The target was a MarR family transcriptional regulator from Sphingobacteriaceae, possibly a single domain of it.

Target sequence: MALYRKECMPLGRNAIEVMLYAYGKPGITLSEVSRNLLHCNISQTKRTINTLVSKGVFWSFGYGKKGKPKRFYLSEEGNKHASVYLSFLNAE

Starting nanobody (VHH), numbered sequentially like the target: EVQLVESGGGLVQAGGSLRLSCAASGSISNFDLMGWYRQAPGKQRVVVASITSDDDTGYSNSVKGRFTISRDNAKNTVYLQMNSLKPEDTAVYYCWLDISESNYYWGQGTQVTVSS

Structure prediction before any mutation:
Amino acid sequence: MALYRKECMPLGRNAIEVMLYAYGKPGITLSEVSRNLLHCNISQTKRTINTLVSKGVFWSFGYGKKGKPKRFYLSEEGNKHASVYLSFLNAE
Amino acid sequence: EVQLVESGGGLVQAGGSLRLSCAASGSISNFDLMGWYRQAPGKQRVVVASITSDDDTGYSNSVKGRFTISRDNAKNTVYLQMNSLKPEDTAVYYCWLDISESNYYWGQGTQVTVSS
């Protein structure tokens, strides 16, 4: 848990929550996730999502233009992982 | 308020092509991001292609190289050219337009069915 702020959960737990949050949505932004889900600063949220992108769970698109943020989309692989995980939770 | 109407769906054999259109009731030049998502039976919707107001495009891995998104601001229309279609592409296809982080417009969807 080195480098985590007290207001943020560990990276692995945040990654699962971000993945499940994005399930069924058109695209998510760093600020949306930081404010509404993780309640972490943008830097910590960015690290979580960039890890998911590097693992192929998300793909990203767009750069900010006139304040327009980059968007992150669950990949097909990420969508499969999320659906399996939700299926497991619902069976309990 | 903007209304979106998708068209161009249908039944096609594997390896075939379709071109989807999404006509908007207002100008699309003011939108930050536009795109297409699809929803297969019993599954959640997944975004397959996105385009910005500057014509930057992005694609999911499963469609990259086969699908092309484009837009025509004069006709207020977003297109999805779908080539080399596979049975796995069978879904209802929706267009969407994003004004801001919390504000999306969605179409009614158009069915695409790819038979083997």
């Amino acid at each position: 848990m080195a480098l985590y702020r007290k207001e943020c959960m560990p990276l692995g737990r945040n990654a699962i929550e971000v993945m499940l949050y994005a399930y069924g949505k058109p695209g998510i932004t760093l600020s949306e996730v930081s404010r509404n889900l993780l309640h972490c600063n943008i830097s910590q949220t960015k690290r979580t999502i960039n890890t998911l992108v590097s693992k192929g769970v998300f793909w990203s698109f767009g750069y900010g233009k006139k304040g327009k943020p980059k968007r992150f989309y669950l990949s097909e692989e990420g969508n499969k992982h999320a659906s399996v995980y939700l299926s497991f939770l619902n069976a309990e | 308020e903007v209304q979106l109407v998708e068209s161009g769906g249908g039944l096609v054999q594997a390896g075939g092509s379709l071109r989807l259109s999404c006509a908007a009731s207002g100008s699309i030049s003011n939108f930050d991001l536009m795109g297409w998502y699809r929803q297969a039976p019993g599954k959640q919707r997944v975004v397959v292609a996105s385009i910005t107001s500057d014509d930057d495009t992005g694609y999911s891995n499963s469609v990259k190289g086969r699908f092309t998104i484009s837009r025509d601001n004069a006709k207020n229309t977003v297109y999805l050219q779908m080539n080399s279609l596979k049975p796995e592409d069978t879904a209802v296809y929706y267009c969407w337009l994003d004004i801001s982080e919390s504000n999306y417009y969605w179409g009614q969807g158009t069915q695409v069915t790819v038979s083997s």

All structures and changes in binding described here were computed, not measured.

## Mutant 1

S50V, in CDR2, was expected to enhance affinity. The serine had rested against target F61 and hydrogen-bonded to Y73. Valine gave up that bond but packed against target W59, F61 and Y73 together, suggesting that this aromatic patch suits a small hydrophobic side chain. The mutant became the running best.

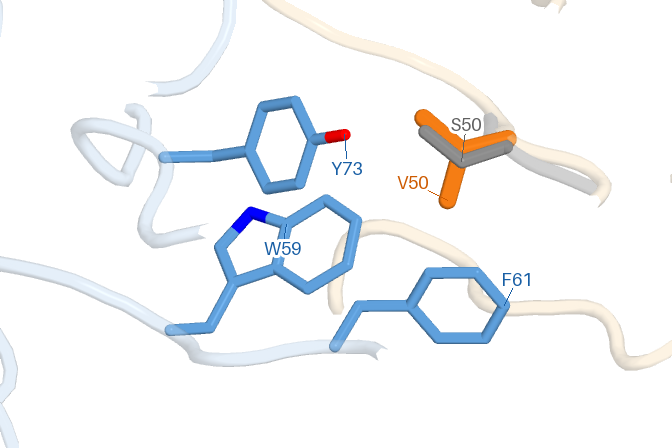
S50V beside target W59, F61 and Y73, with the old side chain gray, the new one orange and target residues blue. Each close-up shows one of several predicted models, with close polar atoms joined by dashes; the text goes by what most predictions agree on, which may be fewer bonds.

## Mutant 2

D54E+Y59G, both in CDR2, left predicted binding about the same and was not kept. Binder position 54 traded a hydrogen bond with target Y63 for a salt bridge with K68, perhaps an even exchange. Binder position 59 only grazed target W59, with or without its ring.

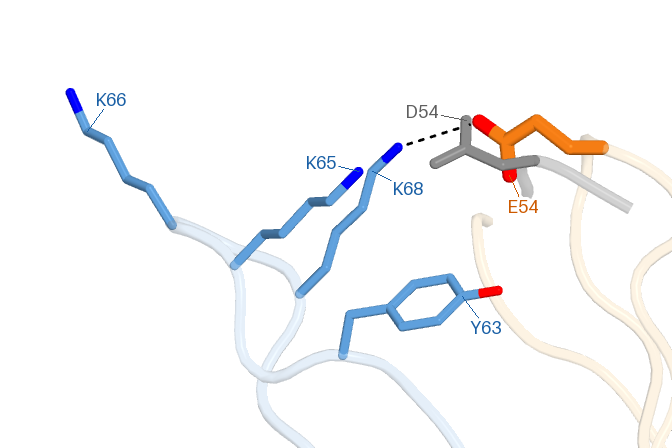
D54E with target Y63, K65, K66 and K68.

## Mutant 3

D54E+Y59I also came out level with the running best in the prediction. This time the glutamate left target Y63 for K65, so the lysine-rich loop seemed to offer alternative partners with no net benefit. Isoleucine at binder position 59 stayed as peripheral as tyrosine had been.

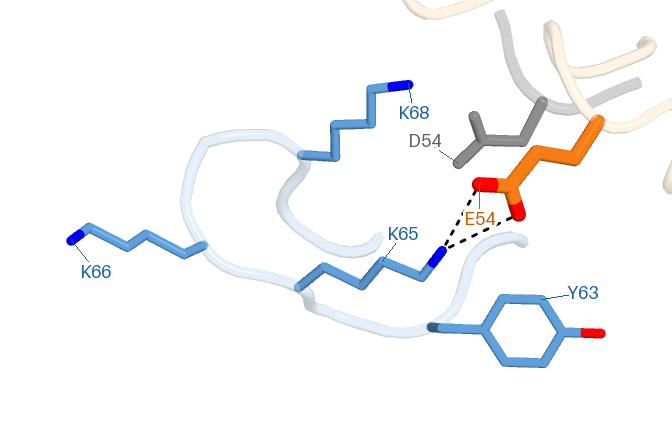
D54E near target Y63, K65 and K68.

## Mutant 4

V50Q was expected to reduce affinity. The mutant could not be placed on the target with confidence, so its contacts were unknown. A longer, polar amide was plausibly a poor replacement for valine against target W59, F61 and Y73.

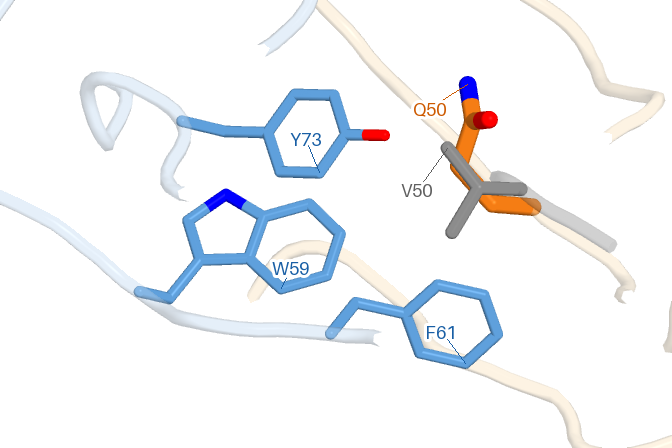
V50Q with target W59, F61 and Y73.

## Mutant 5

With G58V+Y59W, predicted binding was much weaker. Both original CDR2 residues had lain at the fringe of target W59, with the glycine also near F61. The added bulk may have crowded this surface or disturbed the binder's backbone, but no reliable binding geometry emerged and neither substitution could be singled out.

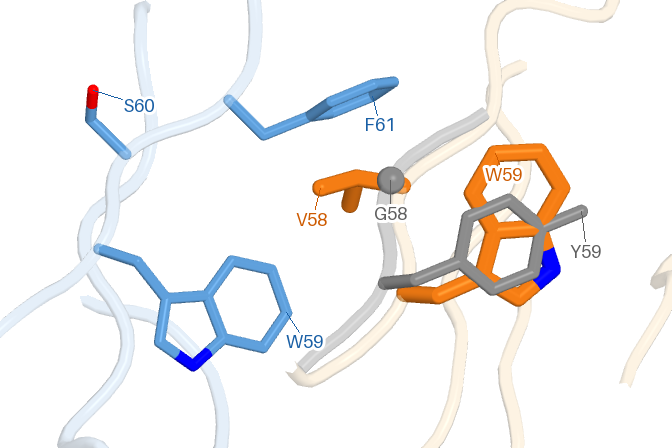
G58V+Y59W with target W59, S60 and F61.

## Mutant 6

D98S, in CDR3, made no appreciable difference to the modelled interaction. A salt bridge to target R71 became a hydrogen bond to the same arginine, and binder E101 picked up contact with target T29. A neutral polar residue apparently sufficed here, but the running best stayed in place.

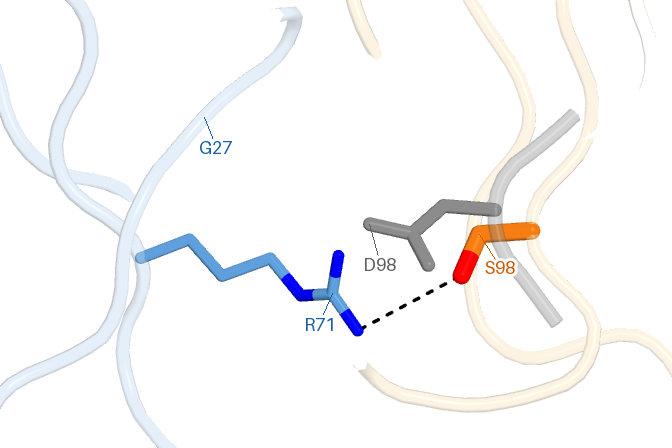
D98S with target G27 and R71.

## Mutant 7

S53Y+D56E was expected to bind about as well as the running best. In CDR2, Y53 lay against target K68 where serine had made a hydrogen bond, while E56 largely lost the aspartate's packing on target F61 and Y63. The changes may have been minor or may have offset each other.

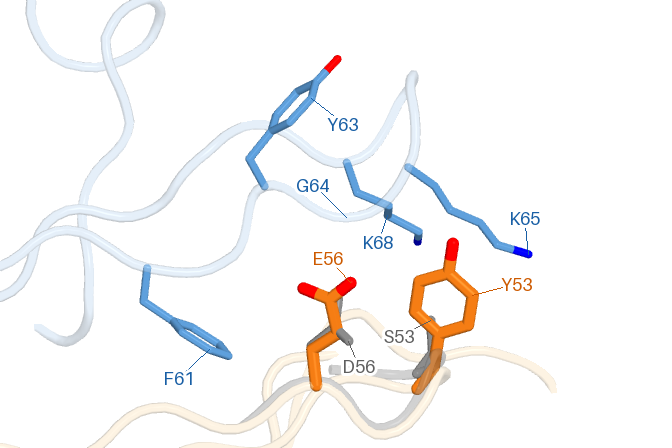
S53Y+D56E with target F61, Y63, K65 and K68.

## Mutant 8

After W96I, in CDR3, predicted affinity was essentially unchanged. Tryptophan had touched target P26 and Y73, whereas isoleucine reached only P26, and binder L33 also lost its packing on target F61 and R71. The large ring seemed dispensable, though the contacts did not explain why these losses cost so little.

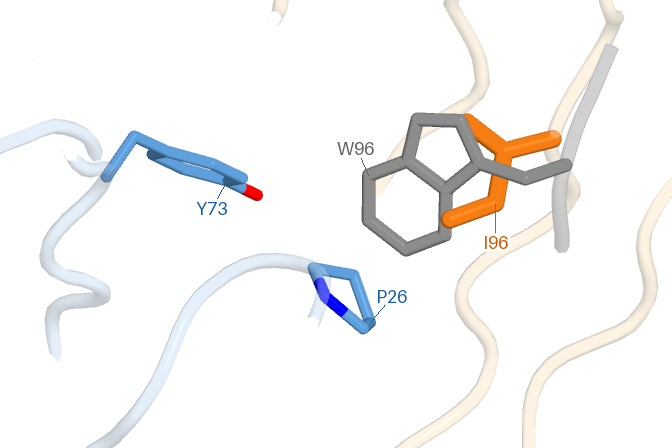
W96I with target P26 and Y73.

## Mutant 9

L33A+V50S came out behind in the prediction. In CDR1, leucine had packed on target F61 and R71, but alanine only brushed R71 and Y73. Serine at binder position 50 kept just F61 of valine's three aromatic partners. Both substitutions thinned the hydrophobic contact, and the reversal of S50V may account for some or all of the loss.

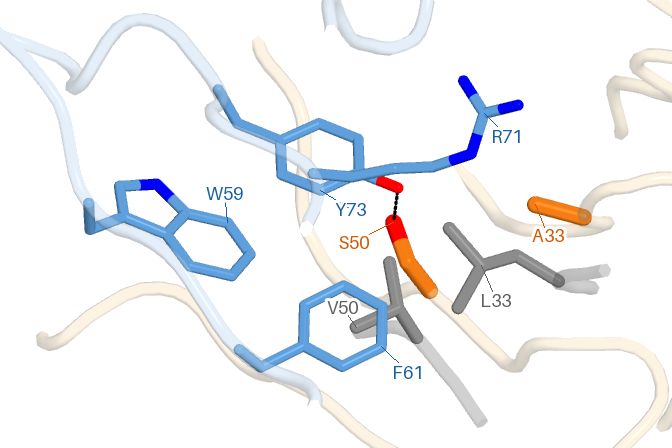
L33A+V50S with target W59, F61, R71 and Y73.

## Mutant 10

Y59P+Y104F was expected to be a weaker binder. Binder Y59 had made little contact, while Y104 in CDR3 had rested on target P26. The modelled arrangement was too uncertain to supply new contacts. Proline may have distorted the end of CDR2, although the lost hydroxyl at 104 could not be excluded.

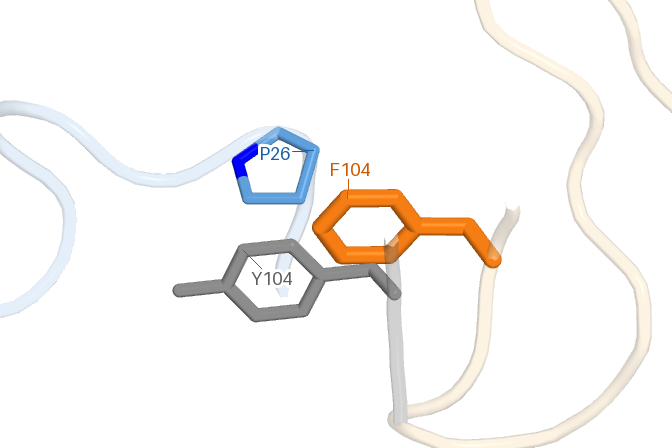
Y104F beside target P26.

## Mutant 11

The modelled interaction got weaker with D32Q+G58M. In CDR1, glutamine replaced the salt bridge to target R71 with packing on K68 and a hydrogen bond to the G67 backbone. Methionine packed on target W59 and F61, which glycine had hardly reached. Losing the charge pair may have outweighed that packing, or methionine may itself have fitted poorly.

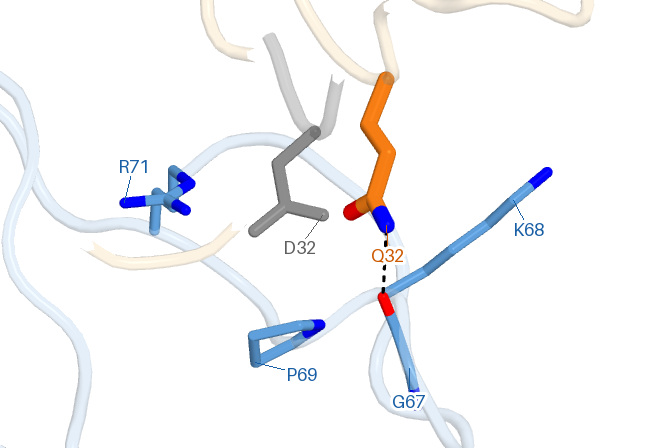
D32Q with target G67, K68, P69 and R71.

## Mutant 12

D98E+S102R, both in CDR3, came out ahead in the prediction and became the running best. Glutamate preserved the salt bridge to target R71, and binder position 102 had no lasting target contact before or after. Elsewhere, binder V47 gained packing on target P26 as Y37 and W96 lost it. The longer acid may have let the interface settle differently, but the contacts gave no clear explanation.

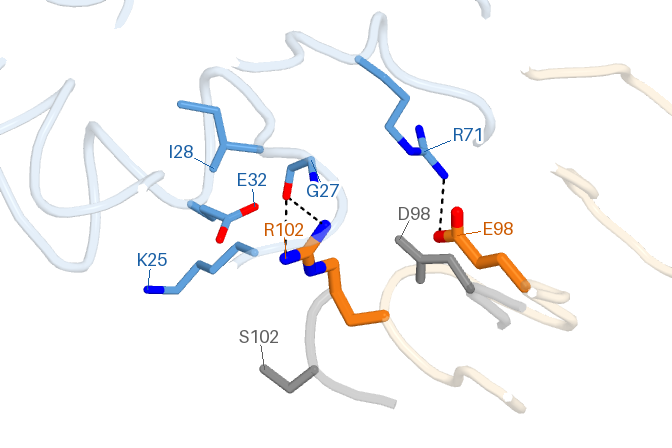
D98E+S102R with target K25, G27, E32 and R71.

## Mutant 13

T57A+Y59F, in CDR2, had no evident effect on predicted binding and was not carried forward. Binder position 57 skimmed target F61 and position 59 skimmed target W59, both before and after. The hydroxyl groups removed probably contributed little so far out on the rim.

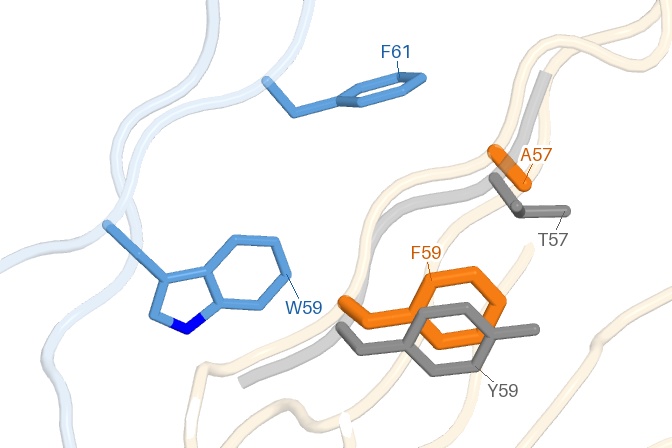
T57A+Y59F with target W59 and F61.

## Mutant 14

For L33V+T52N, predicted binding was stronger, and both substitutions entered the running best. Valine at 33 kept leucine's contact with target R71 but not F61, while asparagine at 52 lay against F61 as threonine had. Binder W96 regained target P26. A subtly better fit was possible, but the gain could not be assigned to either substitution.

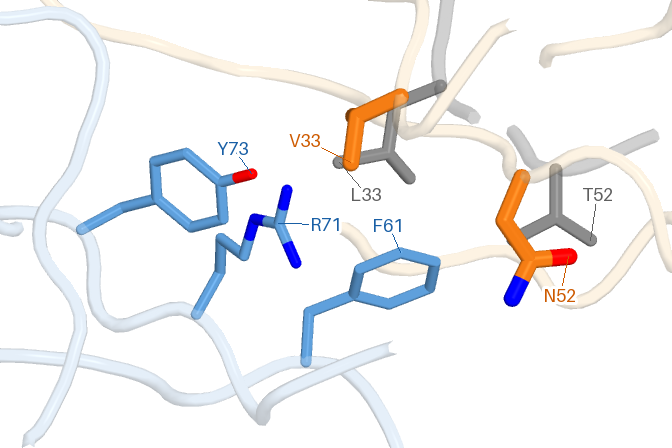
L33V+T52N with target F61, R71 and Y73.

## Mutant 15

V33Y+D56M was expected to reduce affinity. Tyrosine added packing on target F61 and a hydrogen bond to the P69 backbone, and methionine reached Y63 as well as F61. However, binder D54 lost a salt bridge to target K68. The extra bulk, or the removal of an acid near the basic loop, may have cost more than the new contacts returned.

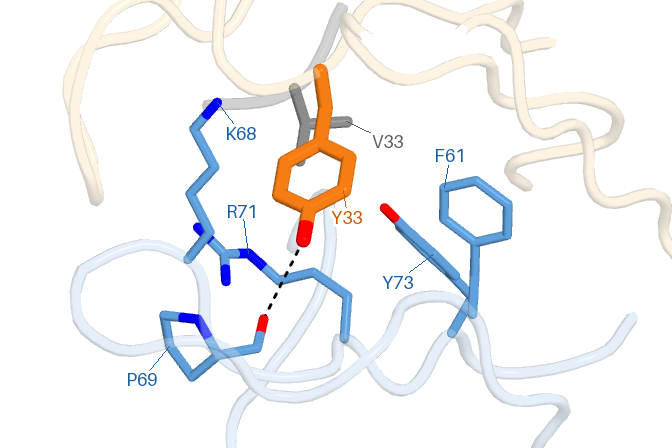
V33Y with target F61, K68, P69, R71 and Y73.

## Mutant 16

D32E+V33A, in CDR1, came out behind the running best in the prediction. Glutamate retained the salt bridge to target R71, and binder E101 gained one to target R35. Alanine, though, scarcely reached R71, on which valine had packed. That loss was a plausible cause, although the longer acid was not tested alone.

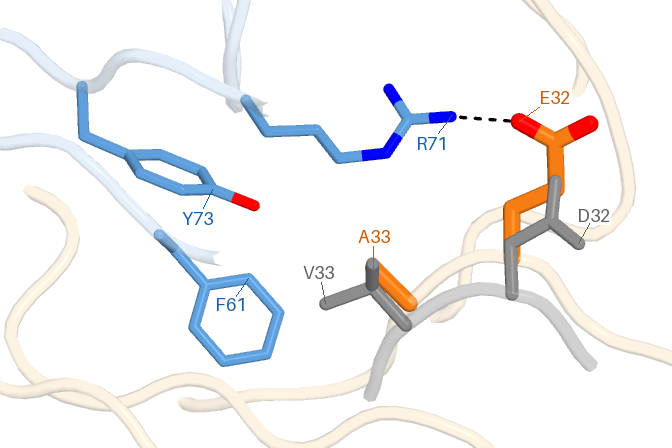
D32E+V33A with target F61, R71 and Y73.

## Mutant 17

G58N+W96T was expected to be a stronger binder and became the running best. Unlike glycine, N58 packed on target W59 and F61 and hydrogen-bonded to the backbone of target S60. T96 surrendered tryptophan's contacts with target P26 and Y73, while binder Y37 gained Y73 and V33 shifted from R71 to F61. The new hydrogen bond may explain why asparagine fared better than valine or methionine at 58, but each had come with a different second substitution.

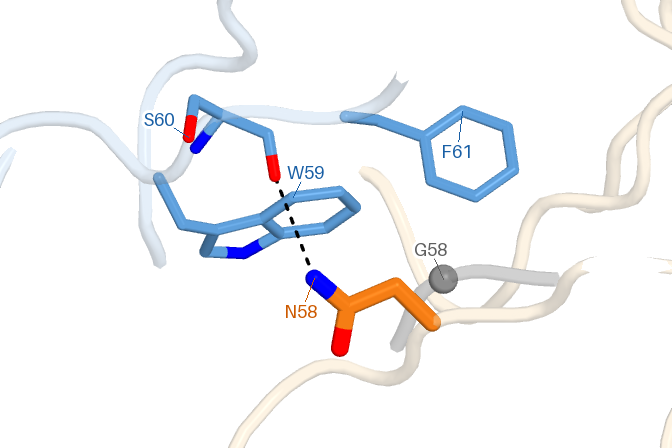
G58N with target W59, S60 and F61.

## Mutant 18

Y104D left the modelled interaction about as strong as before and was not kept. Aspartate rested against target P26 just as tyrosine had, suggesting that this CDR3 contact did not require an aromatic ring.

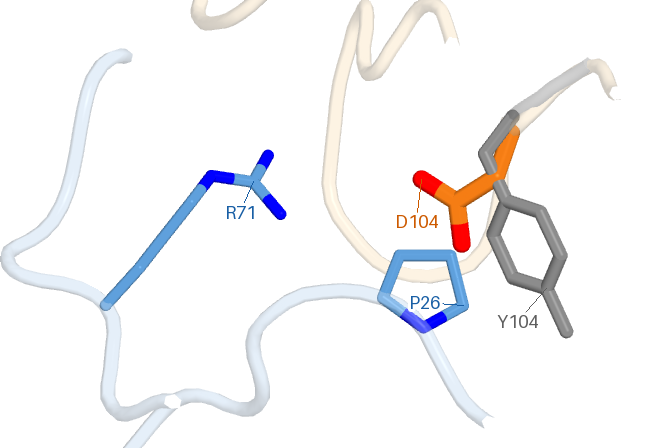
Y104D with target P26 and R71.

## Mutant 19

With V33A+N52T, predicted binding was much weaker. Alanine lost valine's packing on target F61 and only grazed Y73, while threonine at 52 still touched F61. Binder Y37 also lost target Y73, and binder S60 and S62 lost contacts with target E76. Every mutant carrying A33 had fallen behind, pointing to an underfilled site, though alanine was never tested alone.

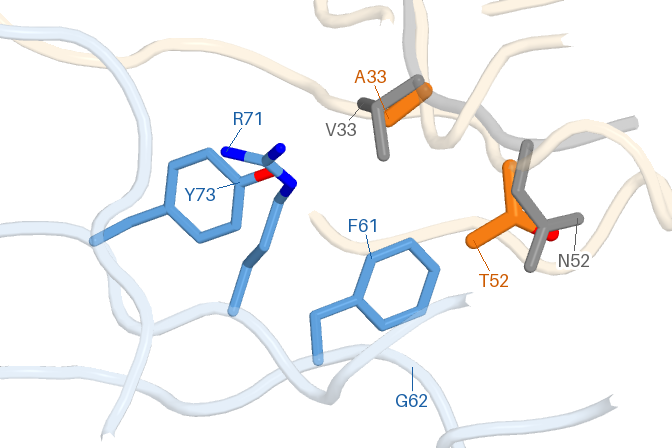
V33A+N52T with target F61, R71 and Y73.

## What the predictions favor

The best design was mutant 17, carrying L33V+S50V+T52N+G58N+W96T+D98E+S102R, and it was expected to bind far more strongly than the starting nanobody.

Final sequence: EVQLVESGGGLVQAGGSLRLSCAASGSISNFDVMGWYRQAPGKQRVVVAVINSDDDTNYSNSVKGRFTISRDNAKNTVYLQMNSLKPEDTAVYYCTLEISERNYYWGQGTQVTVSS

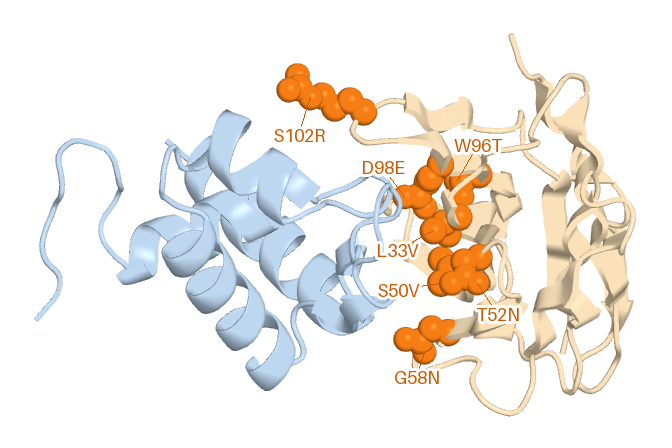
The final complex, with the target pale blue, the binder pale orange and side chains that differ from the start as orange spheres.

The predictions favored close, compact coverage of target W59, F61 and Y73. The clearest preference was for a small hydrophobic residue at binder position 50, where valine beat serine and glutamine in single substitutions. Around it, the best design had a medium aliphatic residue at 33 and asparagines at 52 and 58, the latter also bonding to the target backbone. Each of these arrived as half of a pair, so its own contribution remained uncertain.

Polar residues bordered this core. Binder D32 and E98 paired with target R71, though serine had been tolerated at 98, and binder S53 and D54 met target K68 and K65. Framework residues, never varied, completed the surface: Y37 and V47 on target Y73, Y37 and W106 on P26, and R38 and S62 at E76. Aromatic rings appeared unnecessary at binder positions 59, 96 and 104.

The predictions argued against polar residues at binder position 50 and, less directly, alanine at 33. Tyrosine at 33 or methionine at 56, glutamine at 32, valine or methionine at 58, and proline or tryptophan at 59 appeared only in pairs with weaker predicted binding and warranted caution.